Substitutions in a nanobody against a Sutterella Arm DNA-binding domain-containing protein

Target, the Arm DNA-binding domain-containing protein from Sutterella: MSKNLSTRKIAALRPREKRYTVTDSHGLTLRVYPSGVKSWCLRISYGGRVTDLSLGRWPEVSLMQARQLARRNRQAPEGVDRRRHPLHPCR

Starting nanobody, numbered sequentially along the chain: QVQLVESGGRLVQTGGSLRLSCAASGDTLSRLFMGWFRQAPGKEREFVAAINWIGGTPYYADSVAGRFTISRDNAKNTVALQMNSLKPEDTAIYYCAALAFDEDGRLEQYWGQGTQVTVSS

The two are predicted to dock like this:
């Protein structure tokens, strides 16, 4: 588990042929697409299932904002029925 | 923890436009998504639109894509739904909803009380 991300490191990440992922902490990842888009994803527990949710794109969502949300993610599930009303997963 | 209050529902004619608003209060740093669901009489509640709160990316049900626009105002803690080209099939109670972490760090879904939209022929 790495806390090595910084705004400077994120800005320096270059696109590759295939989408790749850089991990931060507390289930937070940054996906780097071939187009150059960098998108935040957060791994959560919801309705007893683990899923990845999009938080938005860097730099519109800063590293600090993404981390503030990720630190709220305790991974202790409670019954919320999302299956009737799914929100957009990270993909 | 998050409280949601909808406004703007009323009677409109087919082809008309209407703007719904939802004010949120409570812990604003914990929200992942805000959006709208609707429920017509005798039907299950269905998804209409949602917006990623901090990133601003919108999502729409196929039945409203191109006619409805969701937007957010971070400074006012509001989300709005602009509804154009309204049809009788859009008649429903519209509920504001949020997906947010509670104070224990659990992901919870919050609902407003609903606002009635009626589209007459």
């Amino acid at each position: 588990m790495s806390k090595n991300l910084s705004t400077r490191k994120i800005a320096a990440l270059r696109p590759r042929e295939k989408r790749y992922t850089v991990t931060d902490s507390h289930g937070l990842t940054l996906r780097v697409y071939p187009s150059g888009v960098k998108s935040w994803c957060l791994r959560i527990s919801y309705g007893g299932r683990v899923t990845d949710l999009s938080l938005g794109r860097w730099p519109e969502v800063s590293l600090m904002q993404a981390r503030q949300l990720a630190r709220r993610n305790r991974q202790a599930p409670e019954g919320v029925d999302r299956r009737r009303h799914p929100l957009h997963p990270c993909r | 923890q998050v409280q949601l209050v909808e406004s703007g529902g009323r009677l409109v004619q087919t082809g008309g436009s209407l703007r719904l608003s939802c004010a949120a209060s409570g812990d604003t740093l914990s929200r992942l998504f805000m959006g709208w669901f609707r429920q017509a009489p005798g039907k299950e509640r269905e998804f209409v639109a949602a917006i990623n709160w901090i990133g601003g990316t919108p999502y729409y049900a196929d039945s409203v894509a191109g006619r409805f626009t969701i937007s957010r105002d971070n400074a006012k803690n509001t989300v709005a739904l602009q509804m154009n080209s309204l049809k009788p099939e859009d008649t429903a109670i519209y509920y504001c909803a949020a997906l947010a972490f509670d104070e224990d760090g659990r992901l919870e879904q919050y609902w407003g009380q609903g606002t009635q939209v009626t589209v007459s022929s």

All structures and binding effects described here are computational predictions, not measurements.

1. G35K yields a binder predicted to grip the target less firmly than the reference (the best design so far, here the starting nanobody). The substitution adds a long, positive side chain to CDR1. Neither design can be placed reliably on the target, so contacts offer no explanation.

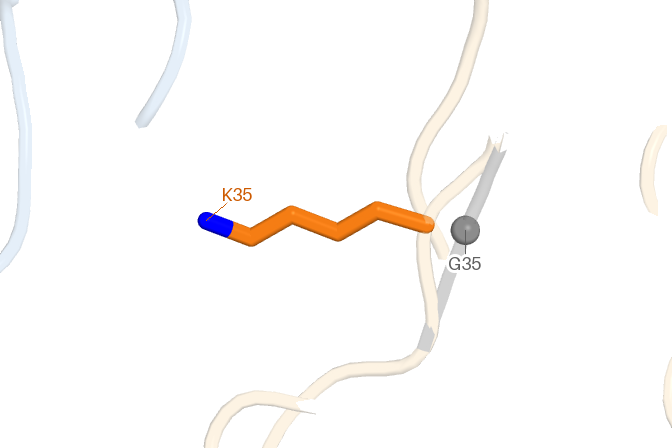
G35K, with the earlier binder superposed on the variant's pose, the old side chain gray and the new one orange; target residues, otherwise blue, are too distant to appear. Dashes in these pictures mark polar contacts in a single prediction; only those that persist from model to model count as bonds in the text.

2. F33Y+N52F+F101I is predicted to bind worse than the reference. It adds a hydroxyl to CDR1 and an aromatic ring to CDR2, and removes a ring from CDR3. The binding mode remains undefined, leaving the cause unclear.

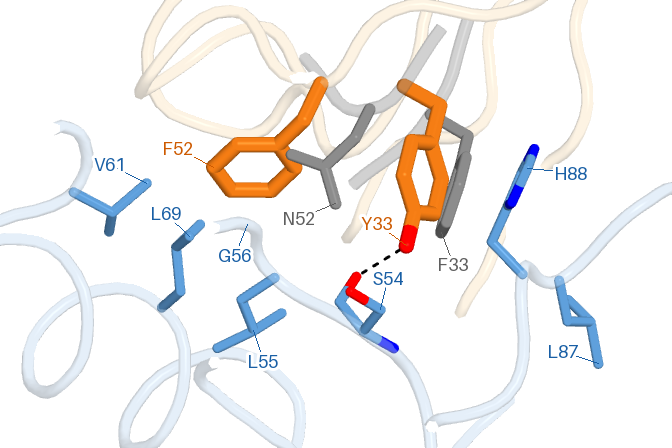
F33Y and N52F with target Ser54, Leu55, Val61, Leu69, Leu87 and His88.

3. In the L99I+F101G+L107V variant, predicted recognition of the target is poorer. These substitutions reshape or shrink hydrophobic CDR3 side chains, but no dependable pose links them to particular contacts. The starting design remains the reference.

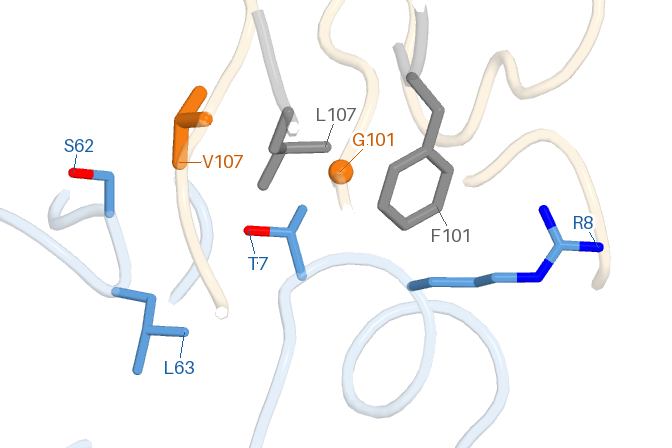
L107V and F101G with target Thr7, Arg8, Ser62 and Leu63, the earlier binder superposed on the variant's pose.

4. I54L gives a firmer predicted grip and becomes the reference. A credible pose now emerges, with Leu54 of CDR2 against target Val61 and the helical residues Gln65 and Leu69. Because leucine and isoleucine differ only in branching, the gain probably reflects shape more than hydrophobicity.

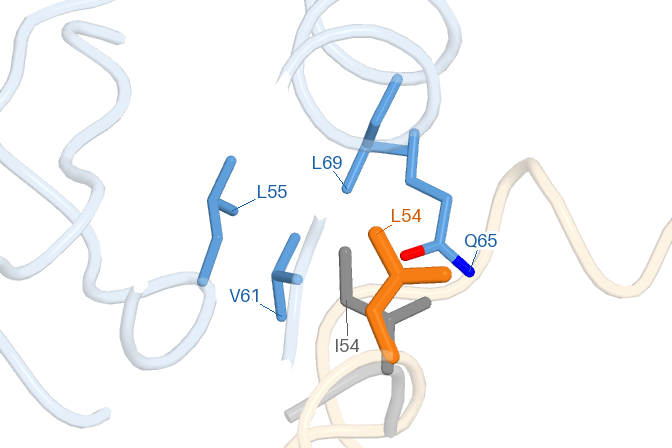
I54L with target Leu55, Val61, Gln65 and Leu69.

5. F101I+D102T, set against the reference, is predicted to be far worse. In the reference CDR3, Phe101 lies against target Leu42, Leu69, Arg72 and Asn73, whereas Asp102 only grazes target Arg72. The variant has no reliable pose. Loss of the ring is the likelier cause, although the substitutions are not separated.

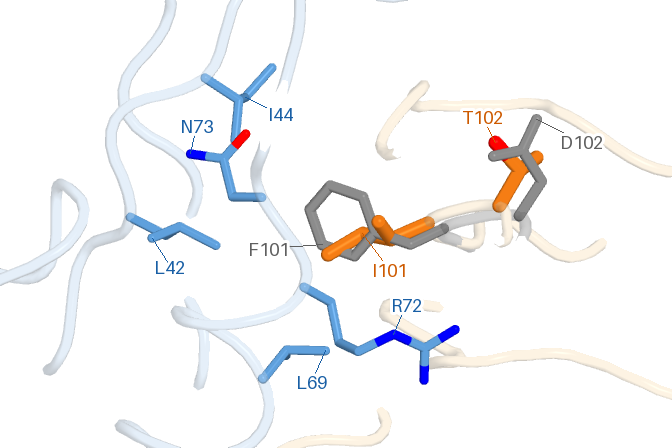
F101I+D102T, superposed on the reference pose, with target Leu42, Ile44, Leu69, Arg72 and Asn73.

6. In the N52F+F101I variant, modelled recognition is poorer. Asn52 of the reference CDR2 hydrogen-bonds to the backbone of target Ser54 and rests against target Leu55. A phenylalanine side chain cannot make that bond, and the binder again loses its Phe101 ring. Either change could explain why the pose becomes uncertain.

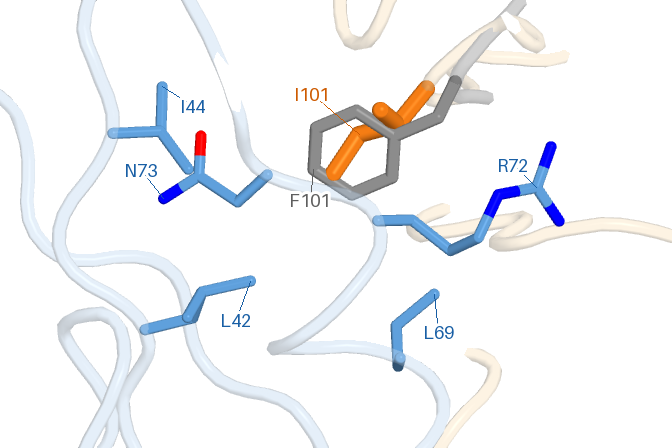
F101I, superposed on the reference pose, with target Leu42, Ile44, Leu69, Arg72 and Asn73.

7. L29T+A97D+F101L yields a binder expected to hold the target less firmly than the reference. Beforehand, Leu29 of CDR1 skims target Gln68 and Leu69, and Ala97 at the start of CDR3 has no persistent target contact. No convincing pose remains. Replacing the well-packed binder Phe101 may be responsible, though a charge at the base of CDR3 could also disturb the loop.

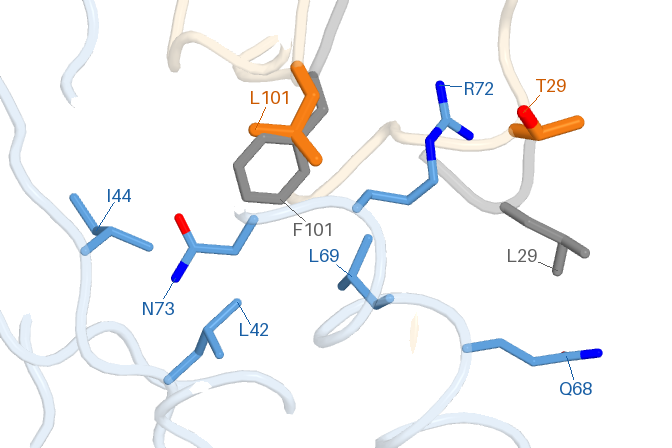
F101L and L29T, superposed on the reference pose, with target Leu42, Gln68, Leu69, Arg72 and Asn73.

8. G55L+D104W+R106W is computed to bind worse than the reference. There, Gly55 of CDR2 lightly contacts target Leu55 and Val61, while in CDR3 Asp104 brushes target Arg74 and Gln75, and Arg106 leans on target Pro77. The variant cannot be placed with confidence, perhaps because one or more sites cannot accommodate the added bulk.

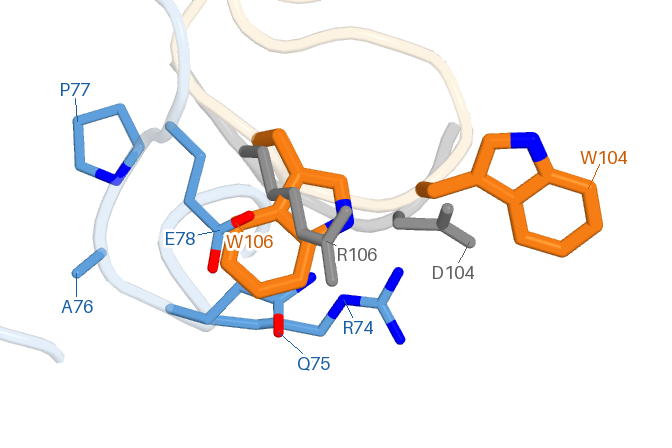
R106W and D104W, superposed on the reference pose, with target Arg74 through Glu78.

9. In the L32V+E103A variant, predicted recognition is better, and both substitutions are carried forward. In CDR1, Val32 keeps the contact Leu32 makes with target Leu69 and adds target Leu53, a strand residue that binder Phe33 now also meets. In CDR3, Ala103 gives up the backbone hydrogen bond of Glu103 to target Arg74. Added hydrophobic packing on the strand may outweigh that loss.

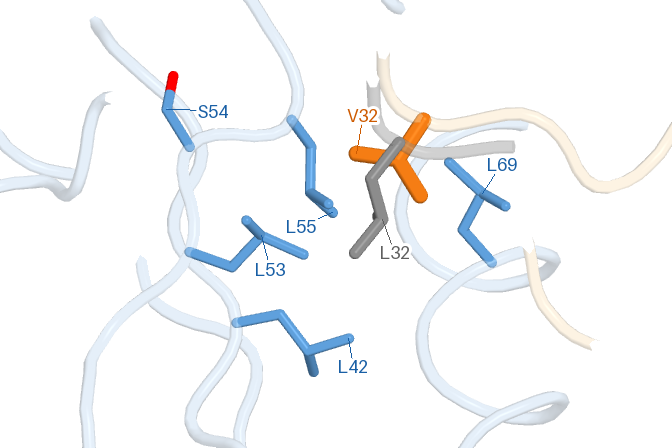
L32V with target Leu42, Leu53, Ser54, Leu55 and Leu69.

10. S30W+F33Y+Q109T yields a far firmer predicted grip and becomes the reference. In CDR1, Ser30 scarcely reaches target Leu69 and Arg72, whereas Trp30 lies against target Gln68 and Arg72. Binder Tyr33 gives up the packing of Phe33 on target Leu53 and Leu87, keeps that on Ser54 and His88, and hydrogen-bonds to the backbone and side chain of Ser54. In CDR3, position 109 trades packing on target His85 for a hydrogen bond to target Tyr46. Nearby, binder Val32 moves from target Leu69 to Leu55, and framework Phe37 gains target Leu87. Binder Phe47 loses target Pro86, and binder Asn52 loses its bond to target Ser54. Broader helix coverage and new polar pairing plausibly contribute, but no substitution is isolated.

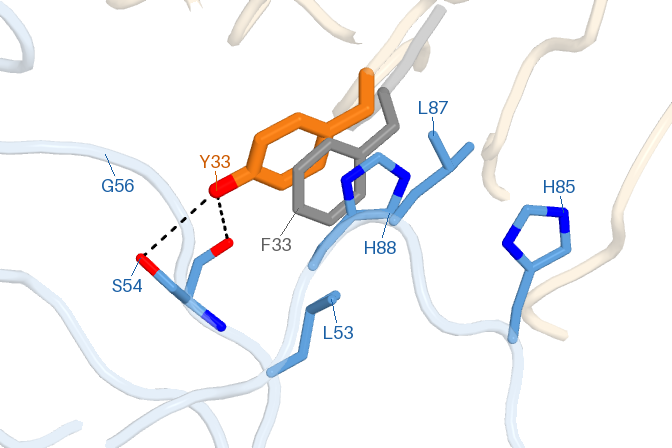
F33Y with target Leu53, Ser54, Gly56, His85, Leu87 and His88.

11. L54W+T57R+G105D is predicted to be far worse than the reference. Binder Trp54 retains target Gln65 but loses the hydrophobic Val61 and Leu69. Binder Arg57 brings a like charge against target Arg57, which Thr57 only brushes. In CDR3, Asp105 preserves the backbone bond to target Arg74 and adds a salt bridge to target Arg72. Binder Leu99 gains target Leu53, but binder Leu107 leaves target Tyr46 and Leu53. Lost packing and repulsion probably outweigh the gains.

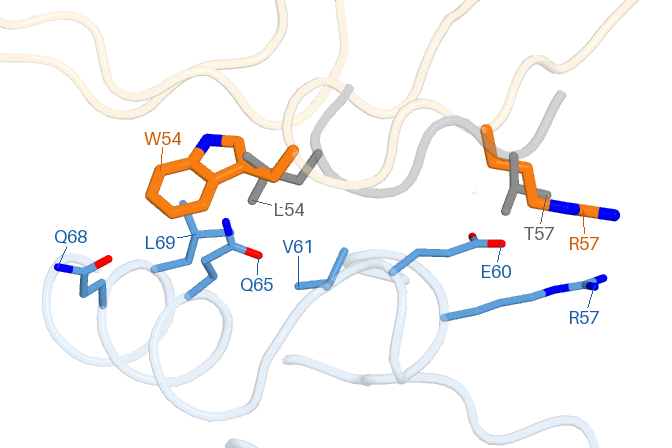
L54W and T57R with target Arg57, Glu60, Val61, Gln65 and Leu69.

12. In the W30S+V32L+Y33F variant, computed recognition is much poorer. Restoring the original CDR1 removes the tryptophan from the target helix, the valine from target Leu53 and Leu55, and the tyrosine's hydrogen bonds from target Ser54. New contacts, including a salt bridge from binder Asp27 to target Arg72, do not compensate. Since the binder keeps Thr109, the result supports the CDR1 substitutions as a group.

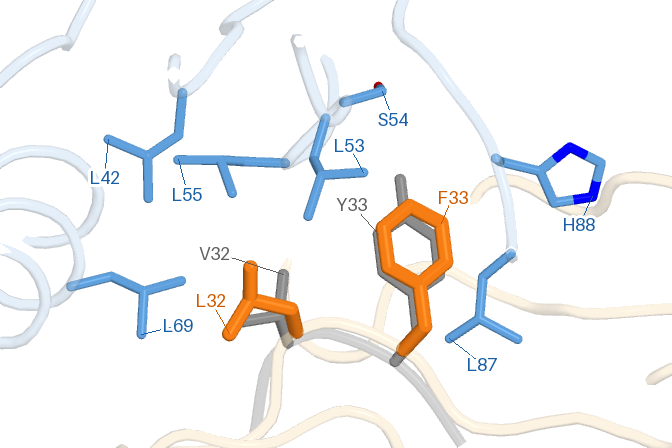
Y33F and V32L with target Leu53, Ser54, Leu55, Leu69, Leu87 and His88.

13. Y59K+G105E gives a binder predicted to grip far less firmly than the reference. Beforehand, Tyr59 of CDR2 grazes target Arg57, and binder Gly105 pairs backbone to backbone with target Arg74. The variant's placement is unreliable. Lysine may repel the nearby arginine, or glutamate may fit the CDR3 loop poorly.

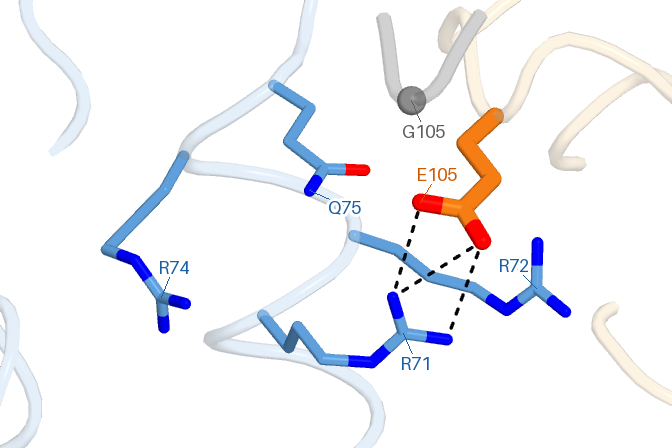
G105E with target Arg71, Arg72, Arg74 and Gln75.

14. A97P, compared with the reference, is modelled as far worse. Binder Ala97 has only a marginal contact with target Leu87 to lose, yet the pose shifts. Binder Val32, Tyr33 and Phe37 lose packing on target Leu55, Ser54 and Leu87, respectively. Proline restricts the backbone and lacks an amide hydrogen, so it probably acts indirectly by distorting the base of CDR3.

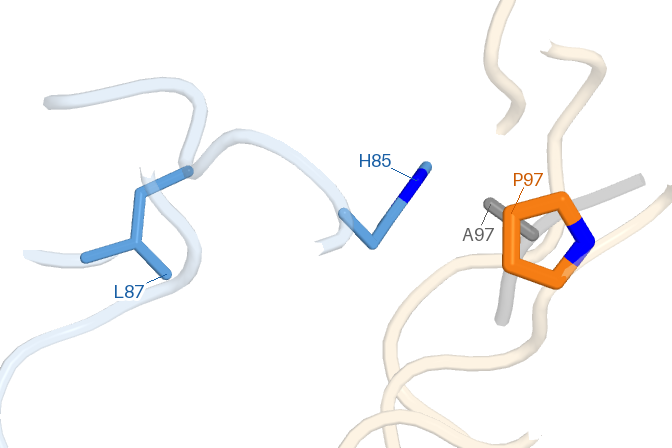
A97P with target His85 and Leu87.

15. In the W30D+F101Y variant, predicted recognition is much poorer. Binder Asp30 forms a salt bridge with target Arg72 but loses target Gln68. Binder Tyr101 keeps the ring contacts and hydrogen-bonds to the backbone of target Leu69. However, binder Val32 leaves target Leu53 and Leu55, and binder Leu54 leaves target Val61. The polar gains appear insufficient to offset the lost hydrophobic packing.

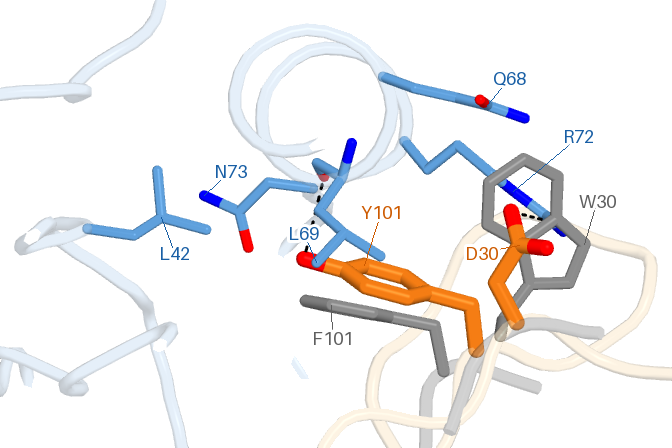
W30D+F101Y with target Leu42, Gln68, Leu69, Arg72 and Asn73.

16. L99F+R106V+T109H yields a far weaker predicted grip. In the reference CDR3, Leu99 just reaches target Leu53, Arg106 skims target Ala76 and Pro77, and Thr109 hydrogen-bonds to target Tyr46. Crowding by the new rings or loss of that bond could contribute, but the variant offers no trustworthy pose to distinguish them.

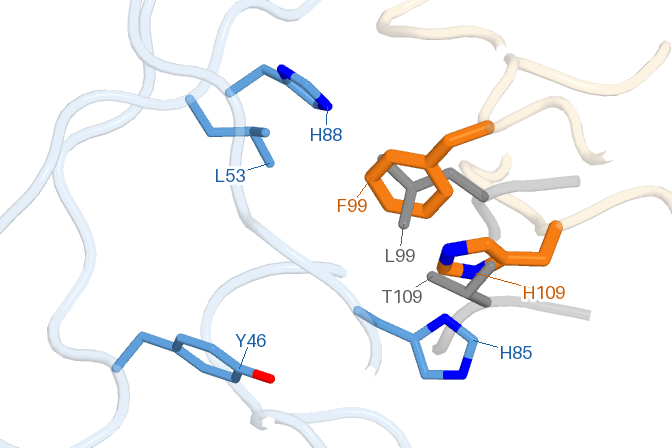
L99F and T109H with target Tyr46, Leu53, His85 and His88.

17. V32D+A50I is computed to bind far worse than the reference. There, binder Val32 sits against target Leu53 and Leu55, and Ala50 of CDR2 against target Leu87. The variant lacks a well-defined pose. Burying a carboxylate among leucines is probably costly, and isoleucine may overfill the space occupied by alanine.

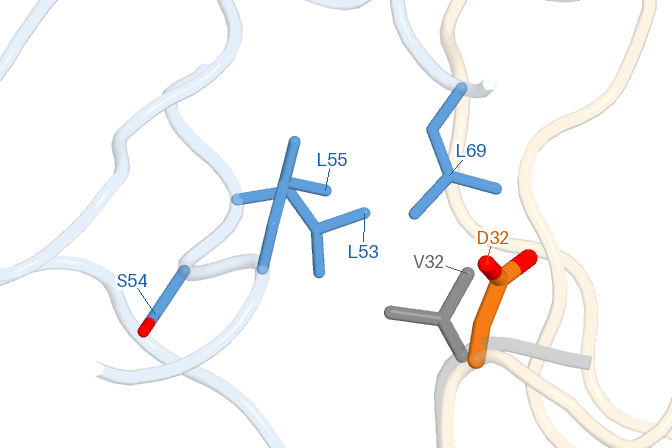
V32D, superposed on the reference pose, with target Leu53, Ser54, Leu55 and Leu69.

18. In the W30Y+N52V variant, modelled recognition is far poorer. Binder Tyr30 still covers target Gln68 and Arg72 and adds Leu69. Binder Val52, however, loses the hydrogen bond from Asn52 to the target Leu55 backbone, and only brushes that strand. Binder Val32 and Tyr33 also lose strand packing. This pattern points toward position 52, although the smaller ring at 30 may contribute.

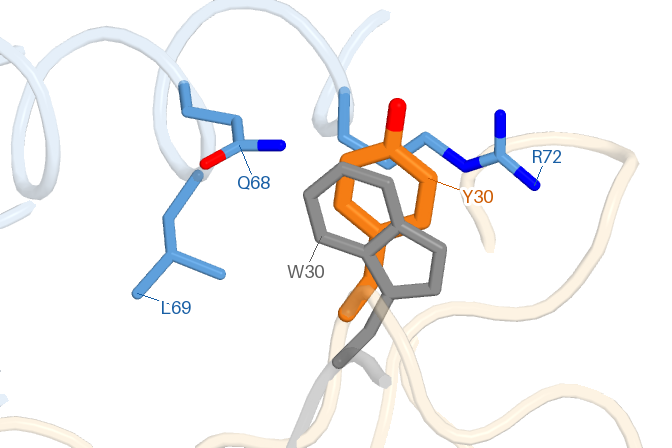
W30Y with target Gln68, Leu69 and Arg72.

19. F101L yields a binder predicted to grip far less firmly than the reference. Like Phe101, binder Leu101 contacts target Leu69, Arg72 and Asn73. Elsewhere, binder Tyr33 loses packing on target Ser54, and binder Asp27 gains a salt bridge to target Arg72. These changes hardly explain so large a drop; the flat ring may simply fill the site better.

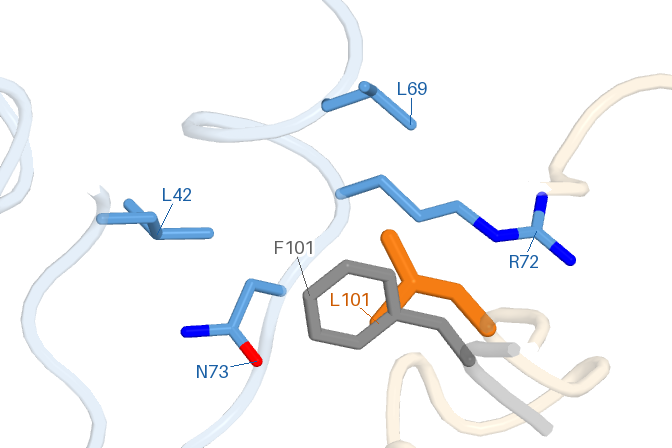
F101L with target Leu42, Leu69, Arg72 and Asn73.

The best design overall is variant 10, which carries S30W+L32V+F33Y+I54L+E103A+Q109T. It is predicted to bind far better than the starting nanobody, with moderate confidence in the modelled interface.

Final sequence: QVQLVESGGRLVQTGGSLRLSCAASGDTLWRVYMGWFRQAPGKEREFVAAINWLGGTPYYADSVAGRFTISRDNAKNTVALQMNSLKPEDTAIYYCAALAFDADGRLETYWGQGTQVTVSS

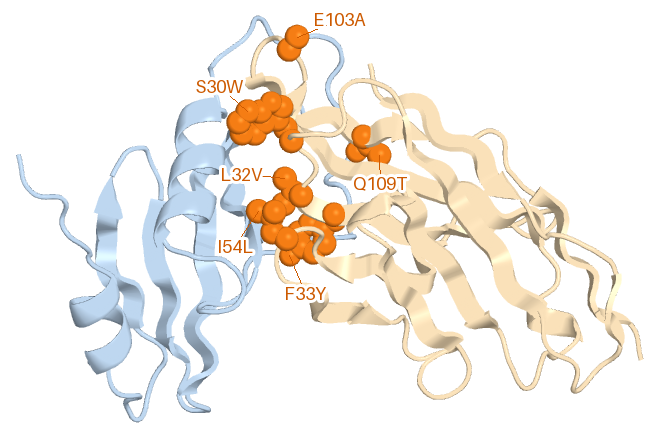
The final complex, with the target pale blue, the binder pale orange and side chains that differ from the start as orange spheres.

Around the target's Gln65–Arg72 helical surface, the predictions favor closely fitting nonpolar side chains. Binder Leu54 and Phe101 have the clearest support, each from a single substitution, while Trp30 is supported only in combination. Along the target's Leu53–Leu55 strand, they favor a compact hydrophobic residue at binder position 32 and hydrogen-bonding side chains at 33 and 52, here valine, tyrosine and asparagine, again on grouped evidence.

The favored model also sets binder Phe37, Phe47 and the small Ala50 around target Leu87, and binder Leu107 against target Ile44, Tyr46 and Leu53. The binder backbone at Asp102 and Gly105 hydrogen-bonds to target Arg72 and Arg74, respectively. Binder Glu108 forms a salt bridge with target Arg82, and binder Thr109 a hydrogen bond with target Tyr46.

In the binder, the predictions disfavor proline at 97 and replacement of Phe101. Less directly, they argue against a negative charge at 32, a bulky ring at 54 and positive charges near target Arg57. A new salt bridge to target Arg72 rescues none of the variants that gain one, so preserving the packing across both helix and strand appears to matter more.